The binder covers a surface of peptide deformylase from Bacillales made up of acidic loops, a hydrophobic patch and the C-terminal helix.

Target sequence: MAIRDIVKHPNEILEQKCLPVTKFDKKLAVLLDDMHETMVENDGVGIAAPQVGVNLRVAIVDFAEGQEPIEMINPKLVLFEGEDTDVEGCLSFPGIFGEVSRPDHIKIKAQERDGSWYELEAEGYEARAIQHEIDHLDGILFTSKISKYVTQEELDAMIAEAAAEEEEQI

Starting minibinder, 66 residues: MSRRLKEIYDLIVEYYKETGDYKKAVRDALREMRRKGKIKNFALNMILFQRFQTDEWYEEFEKRLQ

Modelled complex:
Amino acid sequence: MAIRDIVKHPNEILEQKCLPVTKFDKKLAVLLDDMHETMVENDGVGIAAPQVGVNLRVAIVDFAEGQEPIEMINPKLVLFEGEDTDVEGCLSFPGIFGEVSRPDHIKIKAQERDGSWYELEAEGYEARAIQHEIDHLDGILFTSKISKYVTQEELDAMIAEAAAEEEEQI
Amino acid sequence: MSRRLKEIYDLIVEYYKETGDYKKAVRDALREMRRKGKIKNFALNMILFQRFQTDEWYEEFEKRLQ
């Protein structure tokens, strides 16, 4: 298991449509383990294989303590509804943040390490993160979906604003 | 300093005393904050992780460690 370099924009691999996984073997397992370690090292919530230089439809999300990482092989967005706008960033675009609108409720179909299919429903920021990573597999970068870039002053306000929201704990 | 940021620093100090690994302590603290529902935006998580790697925020950690 190894930490891999994060591919930074501009790079062709970030804008290419990824190839399906057809072999569910030890090489895939090593890729998944390396991607997870790389994501954890950067405290990412998600990572896609093109971000580690691999043109395969493989992505991982890892939301919080007490939840297992979700490994998404050959994922398909099968249902989406609603809309929400929130700030996104990406490990491949250091220092760039922007507001992106996405469906706020989704269902996906994806494969496990052994090739078996599963379905997953998600909403809120989890739905957002999953969609962000699936976009990577289609060569779609979040910067193409930014409606408003977020300034340094606005980033600092995000840190302060959450503190204010916690004051009313009755 | 905000209540959330103060809580994160407290967790970082606690976790650092267990392992001696600052970067891991930051990751573990942010994961705990997500578990508690006190970080609900992944861009915010990214900003915080990056800021804790800066000299200024590391120096604040060192003051609190003493």

All structures and binding outcomes here come from computation, not measurement. Each variant is built on and compared with the working design, the best so far. Substitutions are always in the binder, and the residues they touch are the target's.

Is the variant with R to K at position 4, R to A at 31 and I to R at 47 predicted to bind more strongly? R4 touches M158 and A162, R31 pairs with D62 and E65, and I47 nestles among F97, L155, M158 and I159.

Prediction: No, it appears to bind more weakly. K4 pairs with E166 and R47 with D156, but position 47 leaves F97 and M158, and A31 only touches A64. The new salt bridges probably cannot repay the lost bridges and hydrophobic packing.

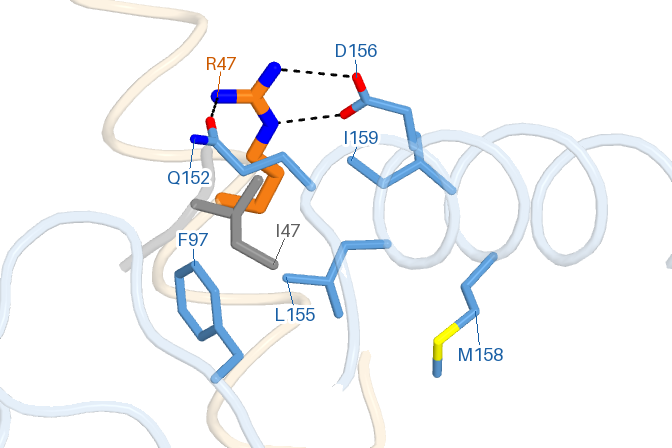
I to R at position 47, old side chain gray and new orange, with target F97, L155, D156 and I159 in blue. The close-ups each come from a single predicted structure, whose polar contacts are dashed; the description keeps to bonds found in a majority of the models.

Would K to R at position 38, L to K at 44 and L to F at 48 make a stronger or weaker candidate? K38 has no lasting partner, while both leucines touch I159 and L44 also meets M158.

Prediction: Much weaker, it seems. No reliable binding arrangement emerges. Charge or extra bulk may suit this hydrophobic patch poorly.

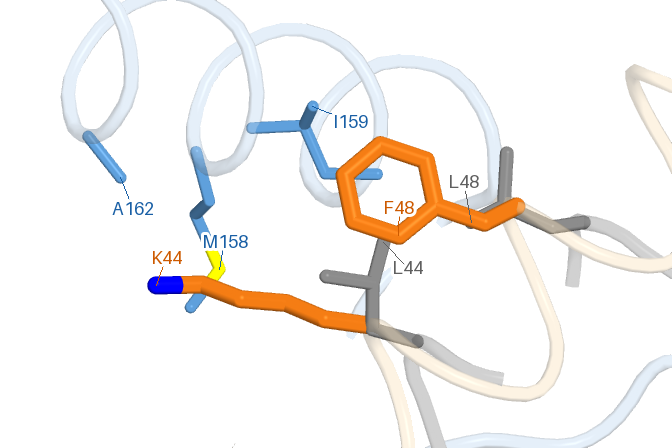
L to K at position 44 and L to F at 48, with target M158, I159 and A162.

What's the verdict on R to K at position 34, Q to F at 50 and R to K at 51? R34 pairs with D43 and hydrogen-bonds to the F63 backbone, Q50 grazes F97, and R51 pairs with D156.

Prediction: Unfavourable, with far weaker binding and uncertain placement. Lysine keeps the charge but may not reproduce arginine's hydrogen bonding, though the phenylalanine could also be responsible.

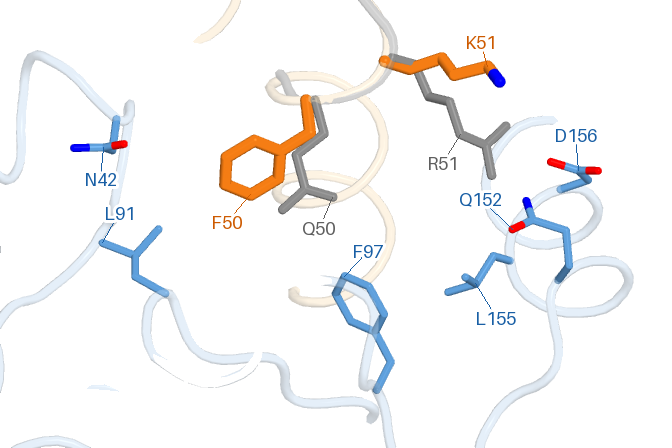
R to K at position 51 and Q to F at 50, overlaid on the earlier pose, with target F97 and D156.

Do L to K at position 30 and N to Y at 45 affect binding? L30 brushes D43, while N45 hydrogen-bonds to its side chain and backbone.

Prediction: They seem to: binding weakens sharply, and the binder finds no clear seat. Tyrosine may be too large for position 45.

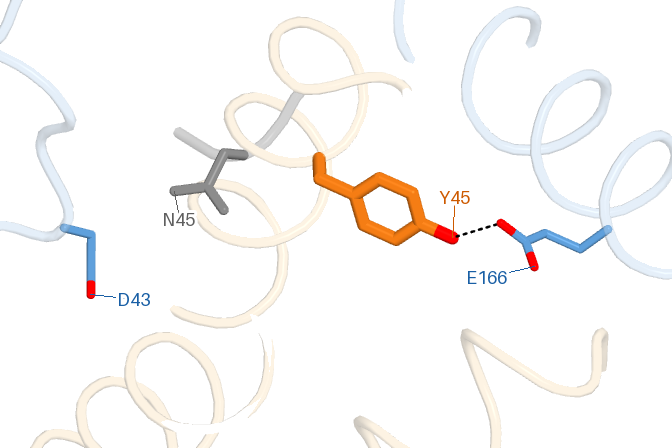
N to Y at position 45, with target D43 and E166.

Would S to Y at position 2, R to Y at 35 and L to F at 48 strengthen the grip? S2 skims I159 and A163, R35 rests against E65, and L48 against I159.

Prediction: No, the grip weakens greatly. The modelled complex is too uncertain to show which aromatic ring is unwelcome.

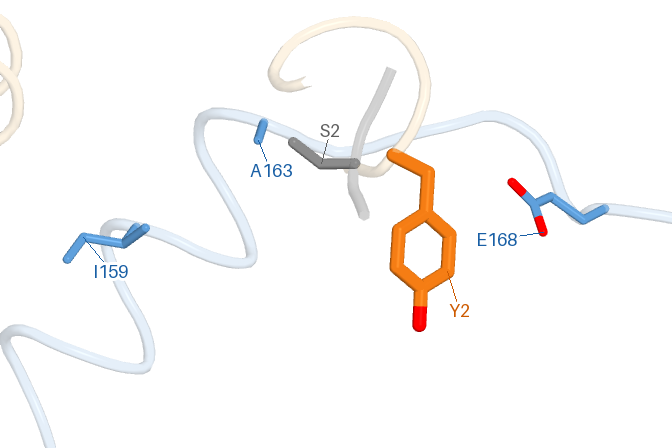
S to Y at position 2, with target I159 and A163.

Is the variant with K to H at position 23, L to I at 48 and R to Q at 51 predicted to bind more strongly? K23 pairs with E41, L48 touches I159, and R51 pairs with D156.

Prediction: No, it appears to bind more weakly, with no dependable pose. Losing the charge opposite target D156 may contribute.

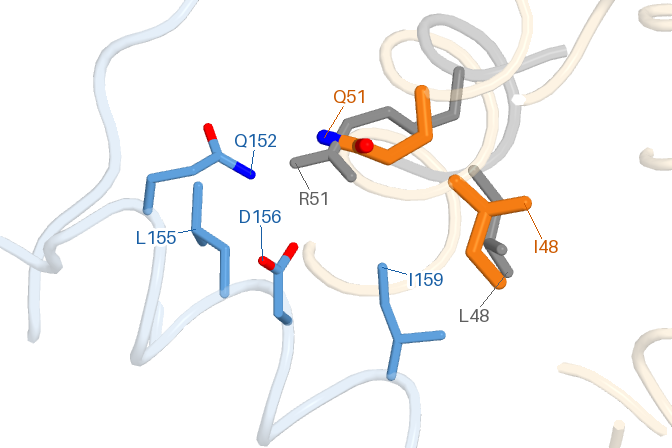
R to Q at position 51 and L to I at 48, with target D156 and I159.

Would R to Q at position 4, L to Y at 30 and F to D at 49 make a stronger or weaker candidate? R4 meets M158 and A162, L30 grazes D43, and F49 lies against N42 and D43.

Prediction: Far weaker, it seems. The contacts are unresolved, but an aspartate near target D43 could be repelled.

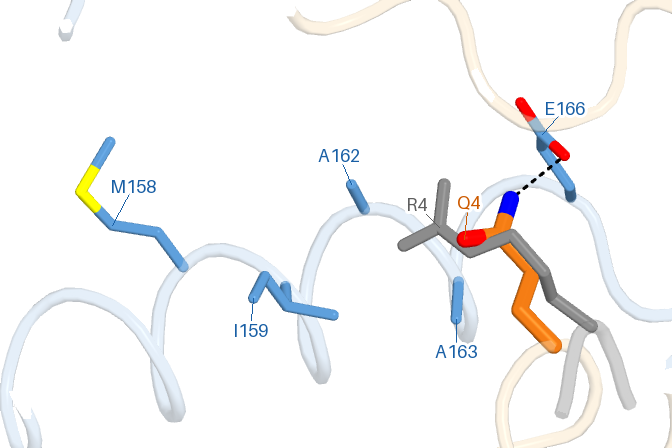
R to Q at position 4, with target M158 and A162.

What's the verdict on K to R at position 23, R to L at 34 and F to L at 49? K23 pairs with E41, R34 engages D43, F63 and A64, and F49 covers N42 and D43.

Prediction: Unfavourable, with much weaker binding and no settled arrangement. Leucine cannot make the polar contacts of binder R34, which may be part of the cost.

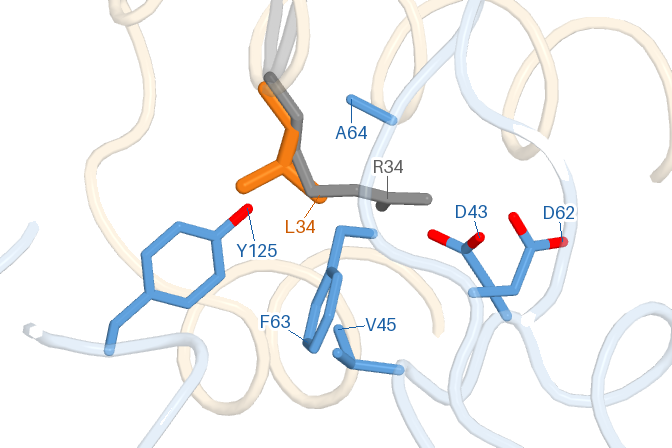
R to L at position 34, overlaid on the earlier pose, with target D43, F63 and A64.

Do R to E at position 4 and K to Y at 40 affect binding? R4 hydrogen-bonds to the M158 backbone, and K40 lightly touches Y125.

Prediction: They seem to: binding weakens greatly, leaving the pose in doubt. Making the binder more negative plausibly hurts against this acidic surface.

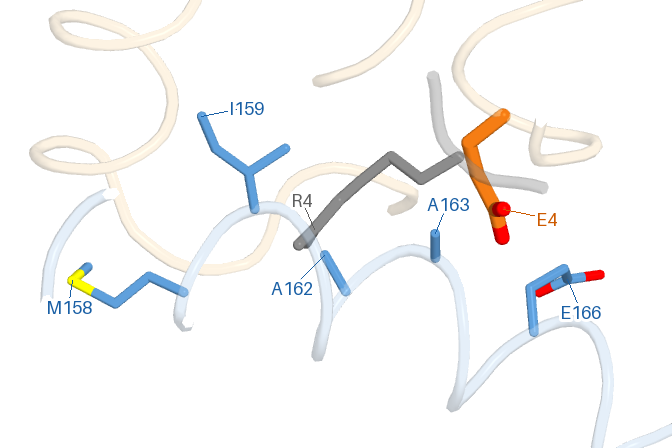
R to E at position 4, with target M158, A162 and E166.

Would R to K at position 3 and M to F at 46 strengthen the grip? R3 brushes E166 and E167, while M46 fits against G89, C90, L91 and F97.

Prediction: No, the grip weakens, and placement is unreliable. A rigid ring may fit less well than flexible methionine.

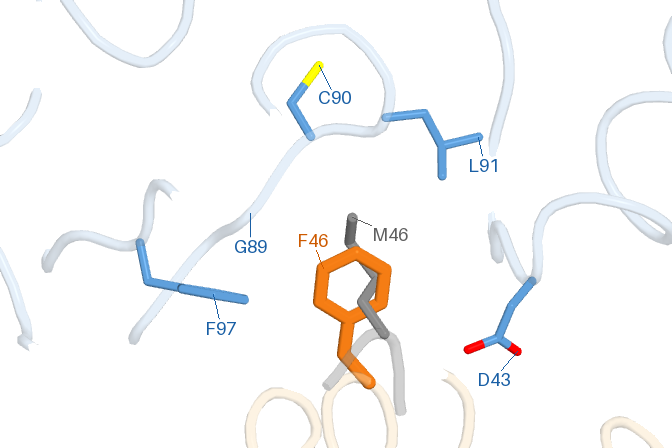
M to F at position 46, with target G89, C90, L91 and F97.

Is the variant with R to W at position 4, K to E at 23 and N to R at 41 predicted to bind more strongly? R4 touches M158 and A162, K23 pairs with E41, and N41 hydrogen-bonds to D86.

Prediction: Yes, it appears to bind far more strongly and becomes the working design. W4 lies along A162, A163 and E166, and R41 forms salt bridges with D86 and E161. These gains probably outweigh placing binder E23 near the like-charged target E41, although no substitution is tested alone.

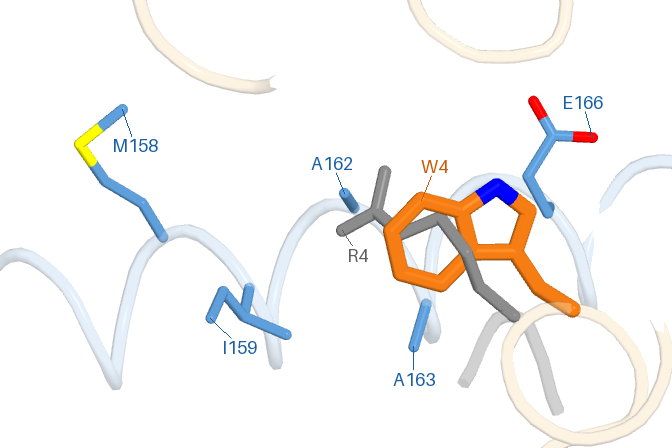
R to W at position 4, with target A162, A163 and E166.

Would I to V at position 12 and Q to E at 50 make a stronger or weaker candidate? I12 has no regular target contact, and Q50 now rests on F97.

Prediction: Neither; it seems equivalent and is not kept. E50 retains F97 and hydrogen-bonds to the G95 backbone, a gain perhaps offset by packing lost elsewhere.

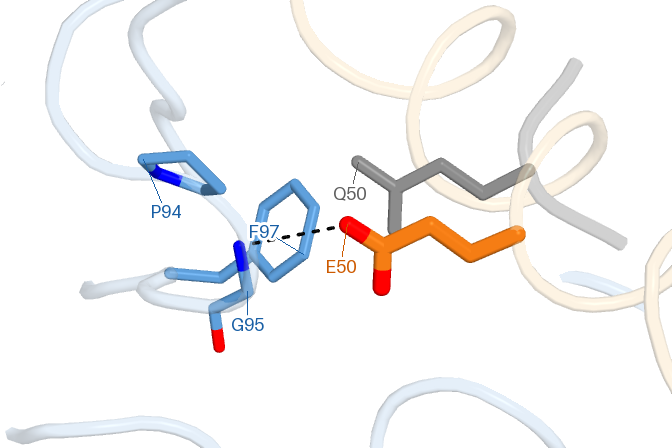
Q to E at position 50, with target P94, G95 and F97.

What's the verdict on K to E at position 6, M to Q at 46 and Q to E at 50? K6 lacks a steady partner, M46 touches G89, C90, L91 and F97, and Q50 meets F97.

Prediction: Neutral. Binding is about unchanged, so the working design stays. Q46 loses L91 but hydrogen-bonds to the C90 backbone, and E50 again bonds to G95. Glutamine's flexible, methionine-like shape may explain the tolerance.

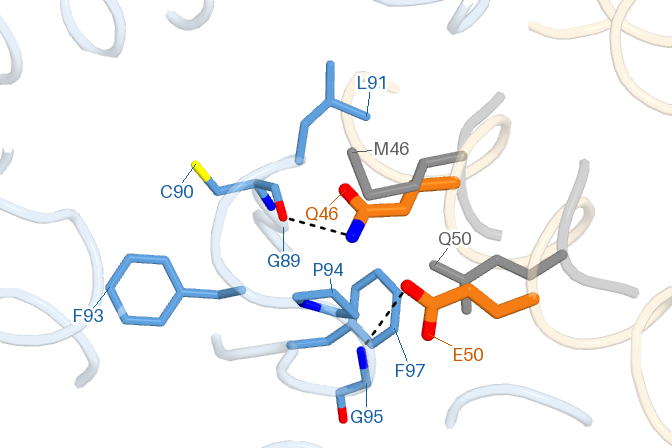
M to Q at position 46 and Q to E at 50, with target C90, G95 and F97.

Do R to M at position 27, R to A at 31 and W to R at 57 affect binding? R27 pairs with E41, R31 pairs with D62, and W57 leans on I159.

Prediction: They seem to: binding weakens sharply, with no trustworthy pose. Removing salt bridges and an aromatic contact together is a likely cause.

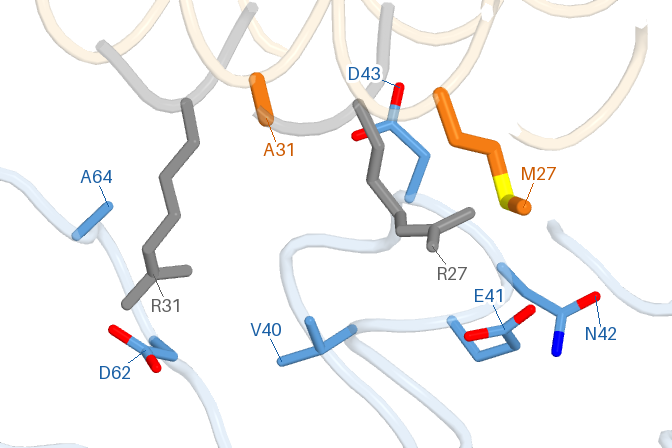
R to M at position 27 and R to A at 31, with target E41, D43 and D62.

Would F to Q at position 42 and N to G at 45 strengthen the grip? F42 sits against E88, R128, A129 and H132, while N45 hydrogen-bonds to D43.

Prediction: Yes, binding strengthens, and both join the working design. Q42 keeps E88 and hydrogen-bonds to the G89 backbone. G45 only grazes D43, while binder R31 gains a hydrogen bond to the target's G44 backbone. The smaller residues may let the binder settle more snugly.

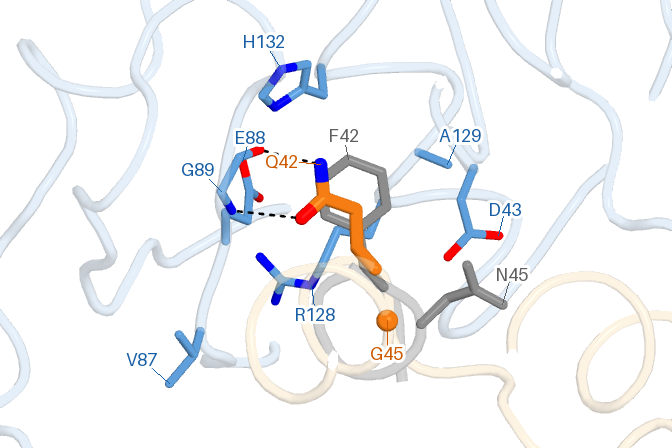
F to Q at position 42 and N to G at 45, with target D43, E88 and G89.

Is the variant with K to A at position 40, R to Y at 41 and M to V at 46 predicted to bind more strongly? K40 now pairs with E65 and touches Y125, R41 bridges D86 and E161, and M46 meets G89, C90 and F97.

Prediction: No, it appears to bind far more weakly and cannot be placed reliably. Lost charge pairs and valine's shorter reach may both matter.

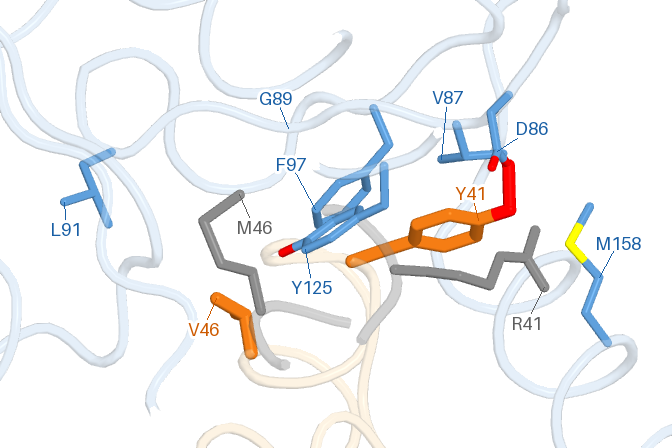
R to Y at position 41 and M to V at 46, with target D86, G89 and F97.

The best design overall carries R to W at position 4, K to E at 23, N to R at 41, F to Q at 42 and N to G at 45. It has a confidently modelled interface and is predicted to bind far more strongly than the start.

Final sequence: MSRWLKEIYDLIVEYYKETGDYEKAVRDALREMRRKGKIKRQALGMILFQRFQTDEWYEEFEKRLQ

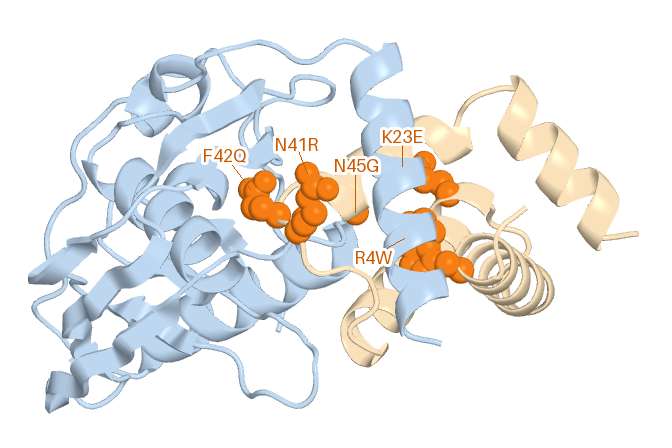
The final complex, target pale blue and binder pale orange, with side chains that differ from the start as orange spheres.

The predictions favor a hydrophobic centre ringed by positive charge. Binder A43, M46, I47, L48 and W57 cover the patch around target F97 and I159, and W4 lies on the C-terminal helix. Binder R31, R34, K40 and R51 pair with target D62, D43, E65 and D156 respectively, and R41 with D86 and E161. Glutamine at position 42 together with glycine at 45 is favored, while 46 seems to need a long, flexible side chain and 23 and 50 tolerate glutamate. The predictions discourage removing those charge pairs, putting charges at 44, 47 or 57, and placing aromatic rings at 45, 46 or 48, though each caution is inferred from substitutions made in combination.